# Mutating a minibinder against a bacterial N-acetyltransferase domain

The target was a bacterial N-acetyltransferase domain-containing protein.

Target sequence: MIHLVKVNGGNIYDILSLNVEESQKSFVSDNKTSLAEAYAAVTGGGHVFPFGIYDDDTPVGFVMIGFGTDEYWEDHPGVAEDNYNIWRFMIDFRYQNKGFGRAAMKLILDFVRTYPCGKADKCWISYEPENTVAEKLYSSFGFEPNGETDGNEIVAVLNL

Starting minibinder: MSDDDEDLENSPENLAERNRLVEEIAAELKELLAKNPGVSEEDKERIMADFRALAAAVNPNNFSWREKLELVRILMALAAQDLALEAAAQ

This is the structural model for those sequences.
Amino acid sequence: MIHLVKVNGGNIYDILSLNVEESQKSFVSDNKTSLAEAYAAVTGGGHVFPFGIYDDDTPVGFVMIGFGTDEYWEDHPGVAEDNYNIWRFMIDFRYQNKGFGRAAMKLILDFVRTYPCGKADKCWISYEPENTVAEKLYSSFGFEPNGETDGNEIVAVLNL
Amino acid sequence: MSDDDEDLENSPENLAERNRLVEEIAAELKELLAKNPGVSEEDKERIMADFRALAAAVNPNNFSWREKLELVRILMALAAQDLALEAAAQ
């Protein structure tokens, strides 16, 4: 059964060991960077919720959900103000193409709709223009580009 | 992290620097907690004790002590956020 578990002292090293590319695995790479960004956000007045994605007791992925902006985020999209976002989302290479990404998206949006930082109208994400797999997944959940960018990434928005 | 890295991490110089980092993180966590007026003094004391326990339990194996303390720093900031959100919901 797929479910979300808050990152904590008991699971953080398991979460850091997840990666998208087994042959080039570097423990220091994507999830550690995401957690460092969560620290910067929280200390800058923002709100961030990192979760492991679990199939029963097996960690299969990582998601980081955010709300609003923080004082260290100079060039945020306009939609980031007072709205939720899916900041990071990955499924470990070993568990890809098994429906875990779609199942996790349902749970992520369920969490967002509990409104942990208060009611908001929108949830947003961003992705590289070349990432057609991500675009198709997000579009299937109702995310649509709104014309903004986040750096080189397309911003897509879902009305909550 | 190799066995050679573990030997270097337990030198007197690294232990002193490790203690300085622990106190730096403790000060940061106190400031973060102080900015949350709804969090009780008892909860602030408990989260500080939890931080000290986690920091003392750091063991350099696959990661350096510095890397592990940075992770503890992150976890404690997230825990402080959770307490502040819970207090605001009351």
């Amino acid at each position: 059964m797929i479910h979300l578990v808050k990152v904590n002292g008991g699971n953080i090293y398991d979460i850091l060991s997840l990666n998208v590319e087994e042959s080039q695995k570097s423990f220091v790479s994507d999830n550690k960077t995401s957690l460092a960004e969560a620290y910067a956000a929280v200390t800058g007045g923002g709100h961030v919720f990192p979760f492991g994605i679990y199939d029963d007791d097996t960690p299969v992925g990582f998601v980081m959900i955010g709300f609003g902006t923080d004082e260290y985020w100079e060039d945020h999209p306009g939609v980031a103000e007072d709205n939720y976002n899916i900041w990071r989302f990955m499924i470990d290479f070993r568990y890809q193409n098994k429906g875990f990404g779609r199942a996790a998206m349902k749970l992520i949006l369920d969490f967002v709709r509990t409104y942990p930082c208060g009611k908001a109208d929108k949830c947003w994400i961003s992705y590289e223009p070349e990432n057609t797999v991500a675009e198709k997944l997000y579009s299937s959940f109702g995310f649509e580009p709104n014309g903004e960018t986040d750096g080189n990434e397309i911003v897509a928005v879902l009305n909550l | 992290m190799s066995d050679d890295d573990e030997d270097l991490e337990n030198s007197p110089e690294n232990l002193a620097e490790r203690n300085r980092l622990v106190e730096e993180i403790a000060a940061e966590l106190k400031e973060l907690l102080a900015k949350n007026p709804g969090v009780s003094e008892e909860d602030k004391e408990r989260i500080m004790a939890d931080f000290r326990a986690l920091a003392a339990a750091v063991n350099p194996n696959n990661f350096s002590w510095r890397e592990k303390l940075e992770l503890v720093r992150i976890l404690m900031a997230l825990a402080a956020q959770d307490l502040a959100l819970e207090a605001a919901a009351q």

All structures here were computed, and every statement about binding is a prediction drawn from a modeled interface, not a measurement.

## Step 1: A77→I and L85→K

Together, A77→I and L85→K were expected to reduce affinity sharply, so the starting design remained the running best. On the binder's third helix, A77 had rested against target Y39, and L85 against target H47 and F49. The variant could not be placed reliably. Isoleucine may have crowded the tyrosine, or charged lysine may have suited the aromatic patch poorly.

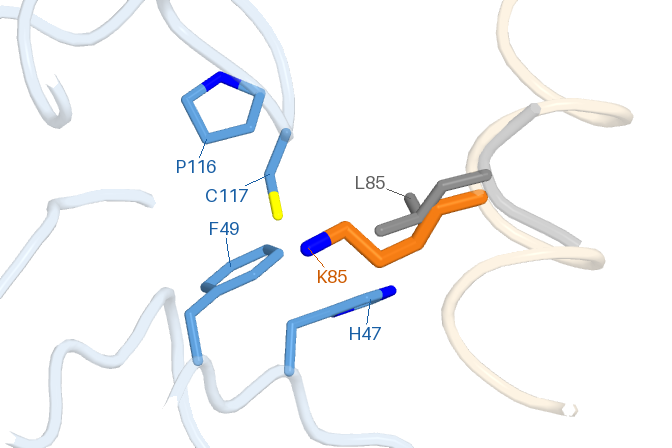
L85→K near target H47 and F49, overlaid on the earlier pose, with the old side chain gray, the new one orange and target residues blue. These views use one predicted model apiece and draw its polar contacts as dashes; the description keeps to bonds found in a majority of the models.

## Step 2: F63→Y, R73→K and L75→V

The calculation strongly disfavored these mutations, and they were dropped. Binder loop residue F63 had packed against target Y13 and L16, R73 against target Y39, and L75 against target V7, N8 and I12. No dependable complex emerged. Although conservative on paper, the changes added a hydroxyl at one greasy contact and shortened the side chains at the others.

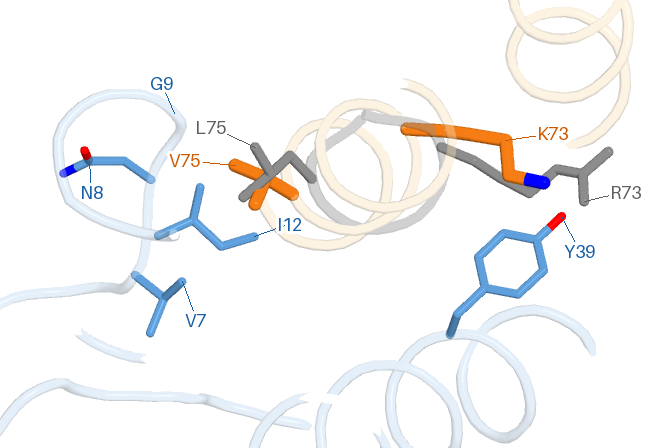
L75→V and R73→K beside target V7, N8, I12 and Y39.

## Step 3: N36→A, F63→M and A79→R

Predicted binding improved, and this variant became the running best. Binder positions 36, in a loop, and 79, on the third helix, had no stable contact with the target before or after. M63 kept target Y13 but lost L16, and binder K68 drew back from Y13. These contacts did not explain the gain, and no single mutation could be credited.

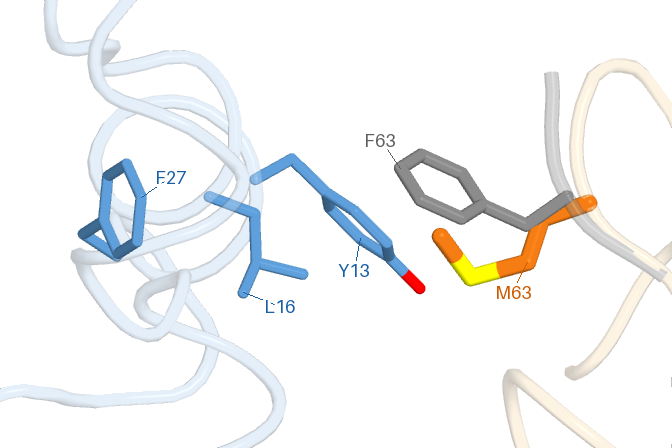
F63→M near target Y13, L16 and F27.

## Step 4: I74→M and A77→S

This pair was expected to give a much weaker binder and was set aside. Binder I74 had lain against target L35 and Y39, with A77 also on Y39. The variant's position was uncertain. Exchanging a compact, branched side chain for flexible methionine while adding polar serine could have loosened that hydrophobic cluster.

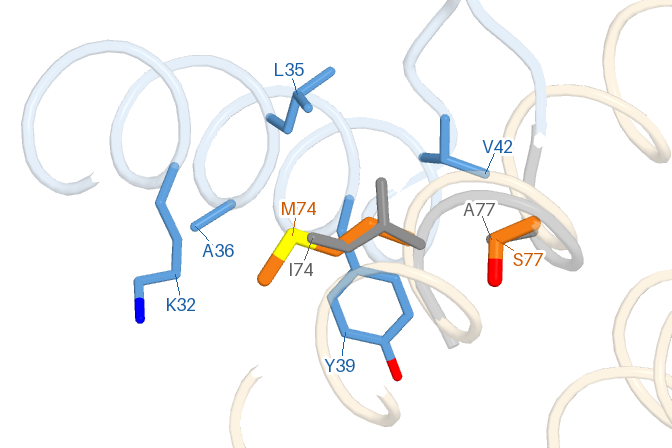
I74→M and A77→S facing target L35, A36 and Y39.

## Step 5: E67→Q, R73→P and L85→S

Predicted binding fell steeply, leaving the step 3 design in place. Binder E67 had formed a salt bridge with target K32, R73 had packed and hydrogen-bonded with target Y39, and L85 had covered target H47 and F49. With no trustworthy model, several causes were plausible: glutamine lacks the charge, proline disrupts helices, and serine offers little nonpolar surface.

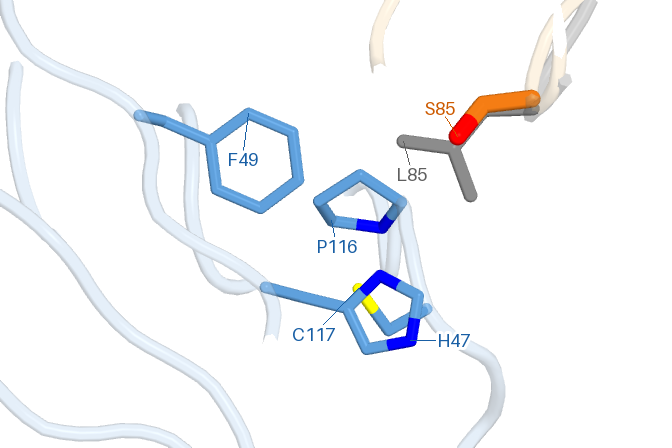
L85→S next to target H47 and F49.

## Step 6: R73→F and I74→Y

R73→F with I74→Y was heavily disfavored by the calculation and was not kept. Both original side chains had met target Y39, and I74 had also touched target L35. The binding mode became unclear. Aromatic rings can pack well with tyrosine, but these may have been too bulky here, and phenylalanine could not supply arginine's hydrogen bond.

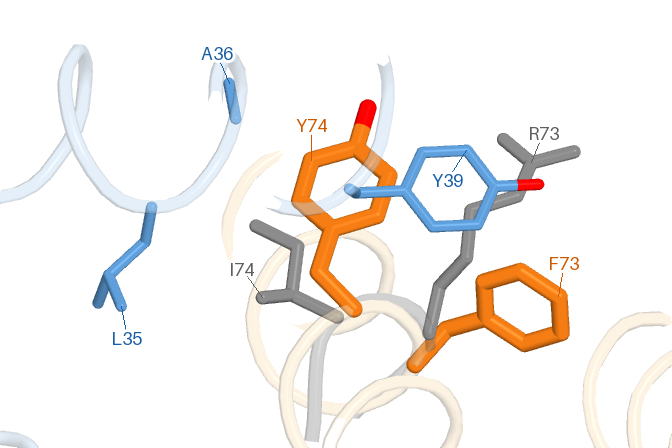
I74→Y and R73→F around target L35, A36 and Y39.

## Step 7: E28→T, I74→V and D82→I

These mutations were expected to cut affinity substantially and were discarded. E28, on the binder's first helix, had hydrogen-bonded to target Y39, while D82 had paired with target K6. No convincing arrangement was found. Threonine was perhaps too short to reach Y39, isoleucine could not form a salt bridge, and valine offered target L35 and Y39 less surface than I74 had.

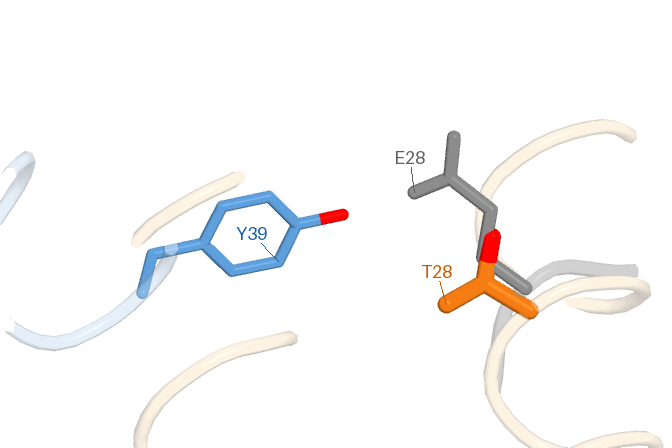
E28→T near target Y39, superimposed on the earlier pose.

## Step 8: A57→G and L75→V

A much weaker binder was predicted, so the running best stood. Binder loop position 57 had no lasting target contact with either residue. Whereas L75 had reached target V7, N8 and I12, V75 met only N8 and G9. Losing the hydrophobic partners suggested that valine was too short, although glycine could also have made the loop floppier.

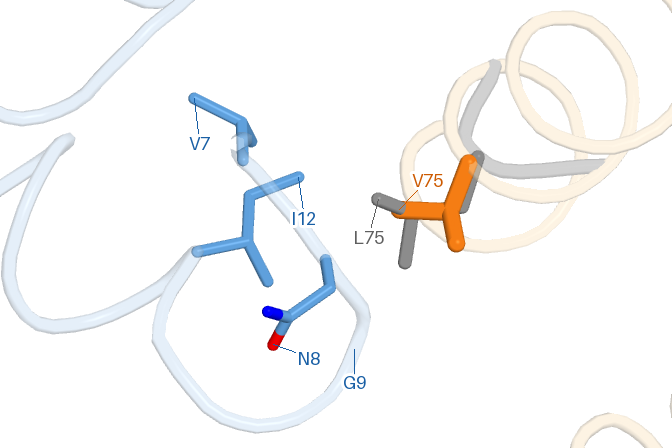
L75→V alongside target V7, N8, G9 and I12.

## Step 9: K68→A, L71→H and A77→V

The calculation weighed heavily against this combination, and none of it was retained. Binder K68 had only grazed target Y13, and A77 had touched target Y39, but L71 had nestled among target I12, Y13 and L16. The variant could not be positioned with confidence. Polar histidine in that hydrophobic patch was a reasonable suspect, though it was not tested alone.

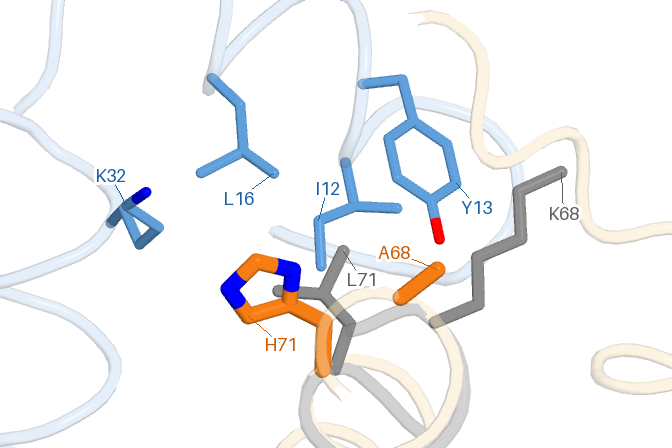
L71→H and K68→A near target I12, Y13, L16 and K32.

## Step 10: R73→I, I74→F and Q81→Y

Predicted binding was greatly reduced, and the variant was dropped. Binder Q81 had packed against target V42 and H47 and hydrogen-bonded to the backbone of target V48. The new complex was poorly defined. Tyrosine probably could not reproduce that amide's geometry. Meanwhile, I73 could not hydrogen-bond to target Y39 as R73 had, and F74 added bulk where I74 had met L35 and Y39.

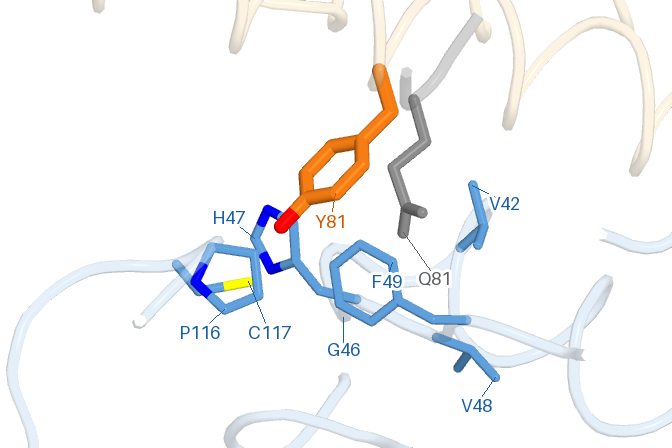
Q81→Y among target V42, H47 and V48, laid over the earlier pose.

## Step 11: K68→Y and L75→F

This pair was expected to bind far more weakly and was not adopted. Binder K68 had scarcely reached target Y13, whereas L75 had fitted against target V7, N8 and I12. No reliable model resulted. Since variants with the smaller valine had also fared badly, position 75 may have needed leucine's particular size and shape.

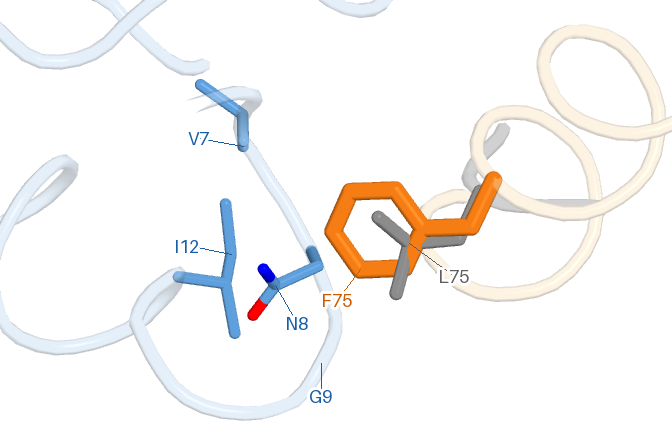
L75→F against target V7, N8, G9 and I12.

## Step 12: R73→L and L75→F

The calculation strongly disfavored R73→L with L75→F, and the step 3 design was retained. Placement was again uncertain. Leucine at 73 ruled out the side-chain hydrogen bond to target Y39, and phenylalanine once more replaced the leucine on target V7, N8 and I12. Its recurrence added to the suspicion of a poor fit without proving it.

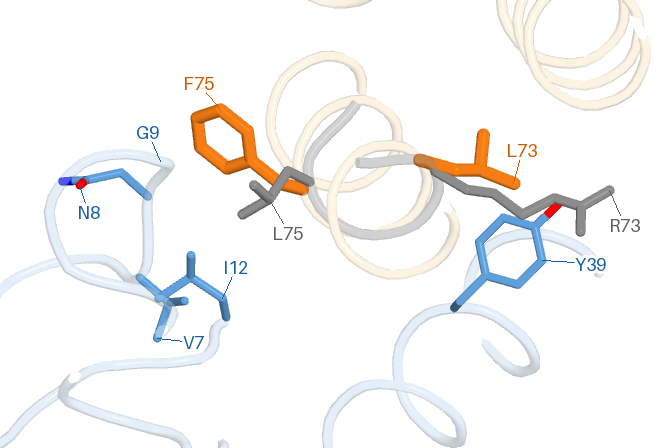
L75→F and R73→L near target V7, N8, I12 and Y39.

## Step 13: M63→F and A77→V

These mutations were expected to enhance affinity, and both entered the running best. The restored F63 touched target Y13, as methionine had. Where A77 had met only target Y39, V77 also reached V42 and T43, and binder E28 gained packing against Y39. Valine plausibly filled spare room, although its effect was not separated from that of F63. Its presence here suggested that the other mutations had driven the loss in step 9.

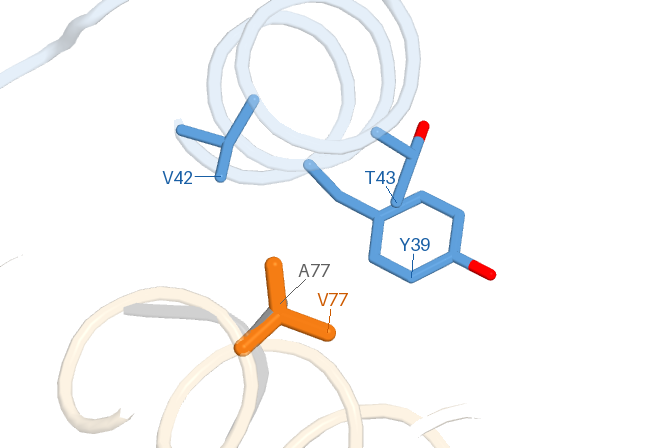
A77→V against target Y39, V42 and T43.

## Step 14: V77→P, L78→R and L85→F

Predicted binding dropped severely, so the step 13 design stayed. Binder V77 had contacted target Y39, V42 and T43, L78 had rested on target P50, and L85 had reached target H47, F49 and C117. The variant found no credible placement. Proline may have distorted the third helix, arginine brought charge to a nonpolar contact, and phenylalanine changed the shape at 85.

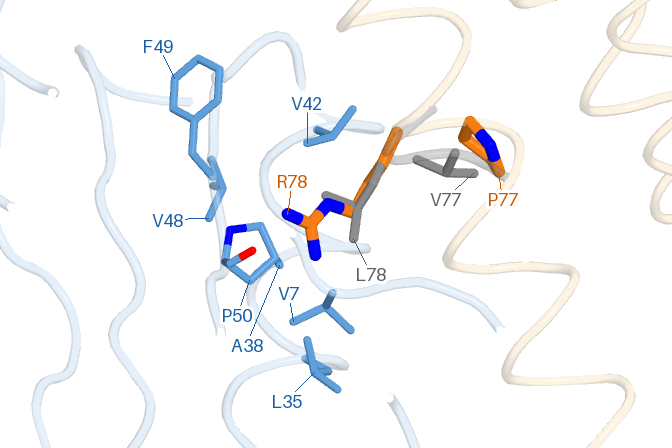
L78→R and V77→P near target L35, V42 and P50, overlaid on the earlier pose.

## Step 15: D82→L and L85→M

A large loss of affinity was predicted, and neither mutation was kept. How the variant would sit was unresolved. As in step 7, a hydrophobic residue replaced the aspartate paired with target K6, hinting that this salt bridge mattered. Methionine might also have matched target H47, F49 and C117 less well than leucine had.

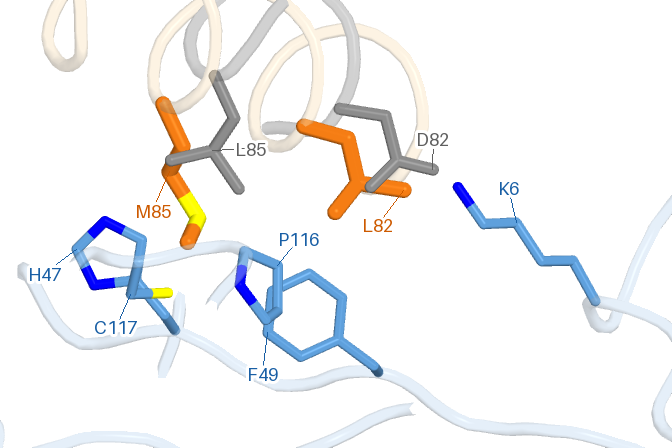
L85→M and D82→L beside target K6, H47 and F49, superimposed on the earlier pose.

## Step 16: R18→H, D50→E and F51→M

This variant was expected to be a stronger binder and became the running best. Position 18 on the binder's first helix and positions 50 and 51 on its second made no persistent target contact before or after. Elsewhere, binder P60 gained contact with target Y13, R73 lost its hydrogen bond to target Y39, and L85 left target C117. An adjustment within the binder's fold was possible, but the contacts gave no clear explanation.

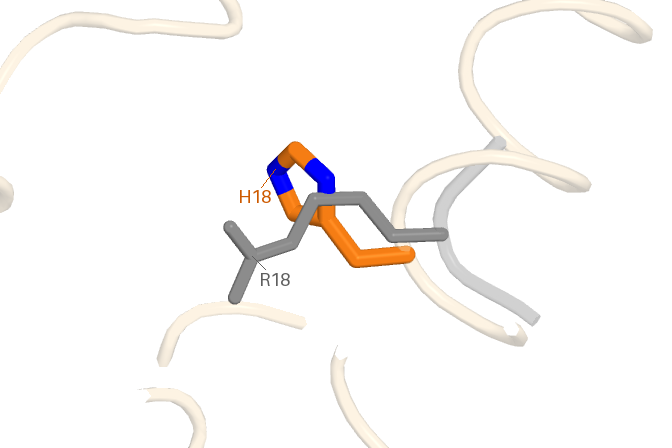
R18→H, with no target residue close enough to be drawn.

## Step 17: R73→S, V77→F and L85→S

The calculation disfavored these mutations by a wide margin, and the running best was unchanged. No well-defined complex was obtained. The serines may have given up the packing of R73 on target Y39 and of L85 on target H47 and F49. Phenylalanine may have overfilled valine's place against target Y39, V42 and T43.

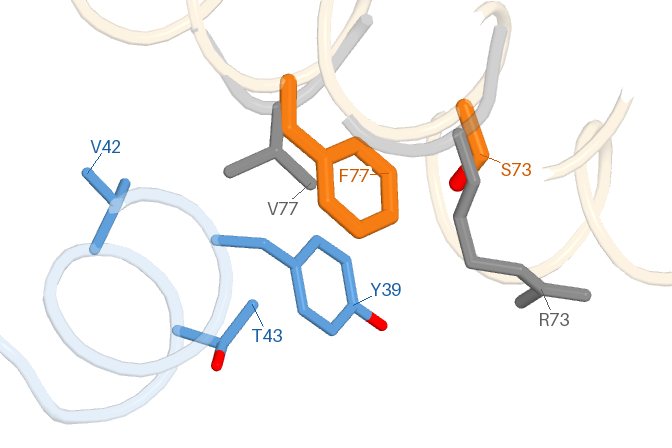
V77→F and R73→S near target Y39, V42 and T43, laid over the earlier pose.

## The final design

The best design came from step 16 and differed from the start by R18→H, N36→A, D50→E, F51→M, A77→V and A79→R. Its predicted binding was far better than the starting design's, and its interface was modeled with confidence.

Final sequence: MSDDDEDLENSPENLAEHNRLVEEIAAELKELLAKAPGVSEEDKERIMAEMRALAAAVNPNNFSWREKLELVRILMVLRAQDLALEAAAQ

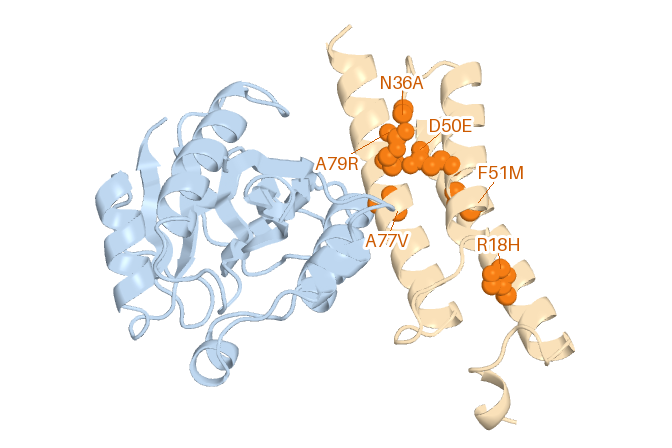
The whole final complex, with the target pale blue, the binder pale orange and side chains that differ from the start as orange spheres.

## What this target wants from a binder

The predictions favored a closely fitted row of aliphatic side chains on the binder's third helix: L71 on target I12, Y13 and L16; I74 on L35 and Y39; L75 on V7, N8 and I12; V77 on Y39, V42 and T43; L78 on P50; and L85 on H47 and F49. Binder loop residues P60 and F63 added cover for target Y13, with methionine also tolerated at 63.

Polar contacts completed the favored interface. Acidic binder residues faced target lysines, E67 and E70 at K32 and D82 at K6. Binder Q81 hydrogen-bonded to the target V48 backbone, and binder E28 to target Y39, against which R73 also packed.

The predictions argued against aromatic bulk at binder positions 73, 74, 75, 77 and 81, shortening L75, polar or charged replacements in the aliphatic row, proline within the helix, and removing the acidic partners of the lysines. Because mutations always came in groups, these warnings applied more firmly to the combinations than to any single residue.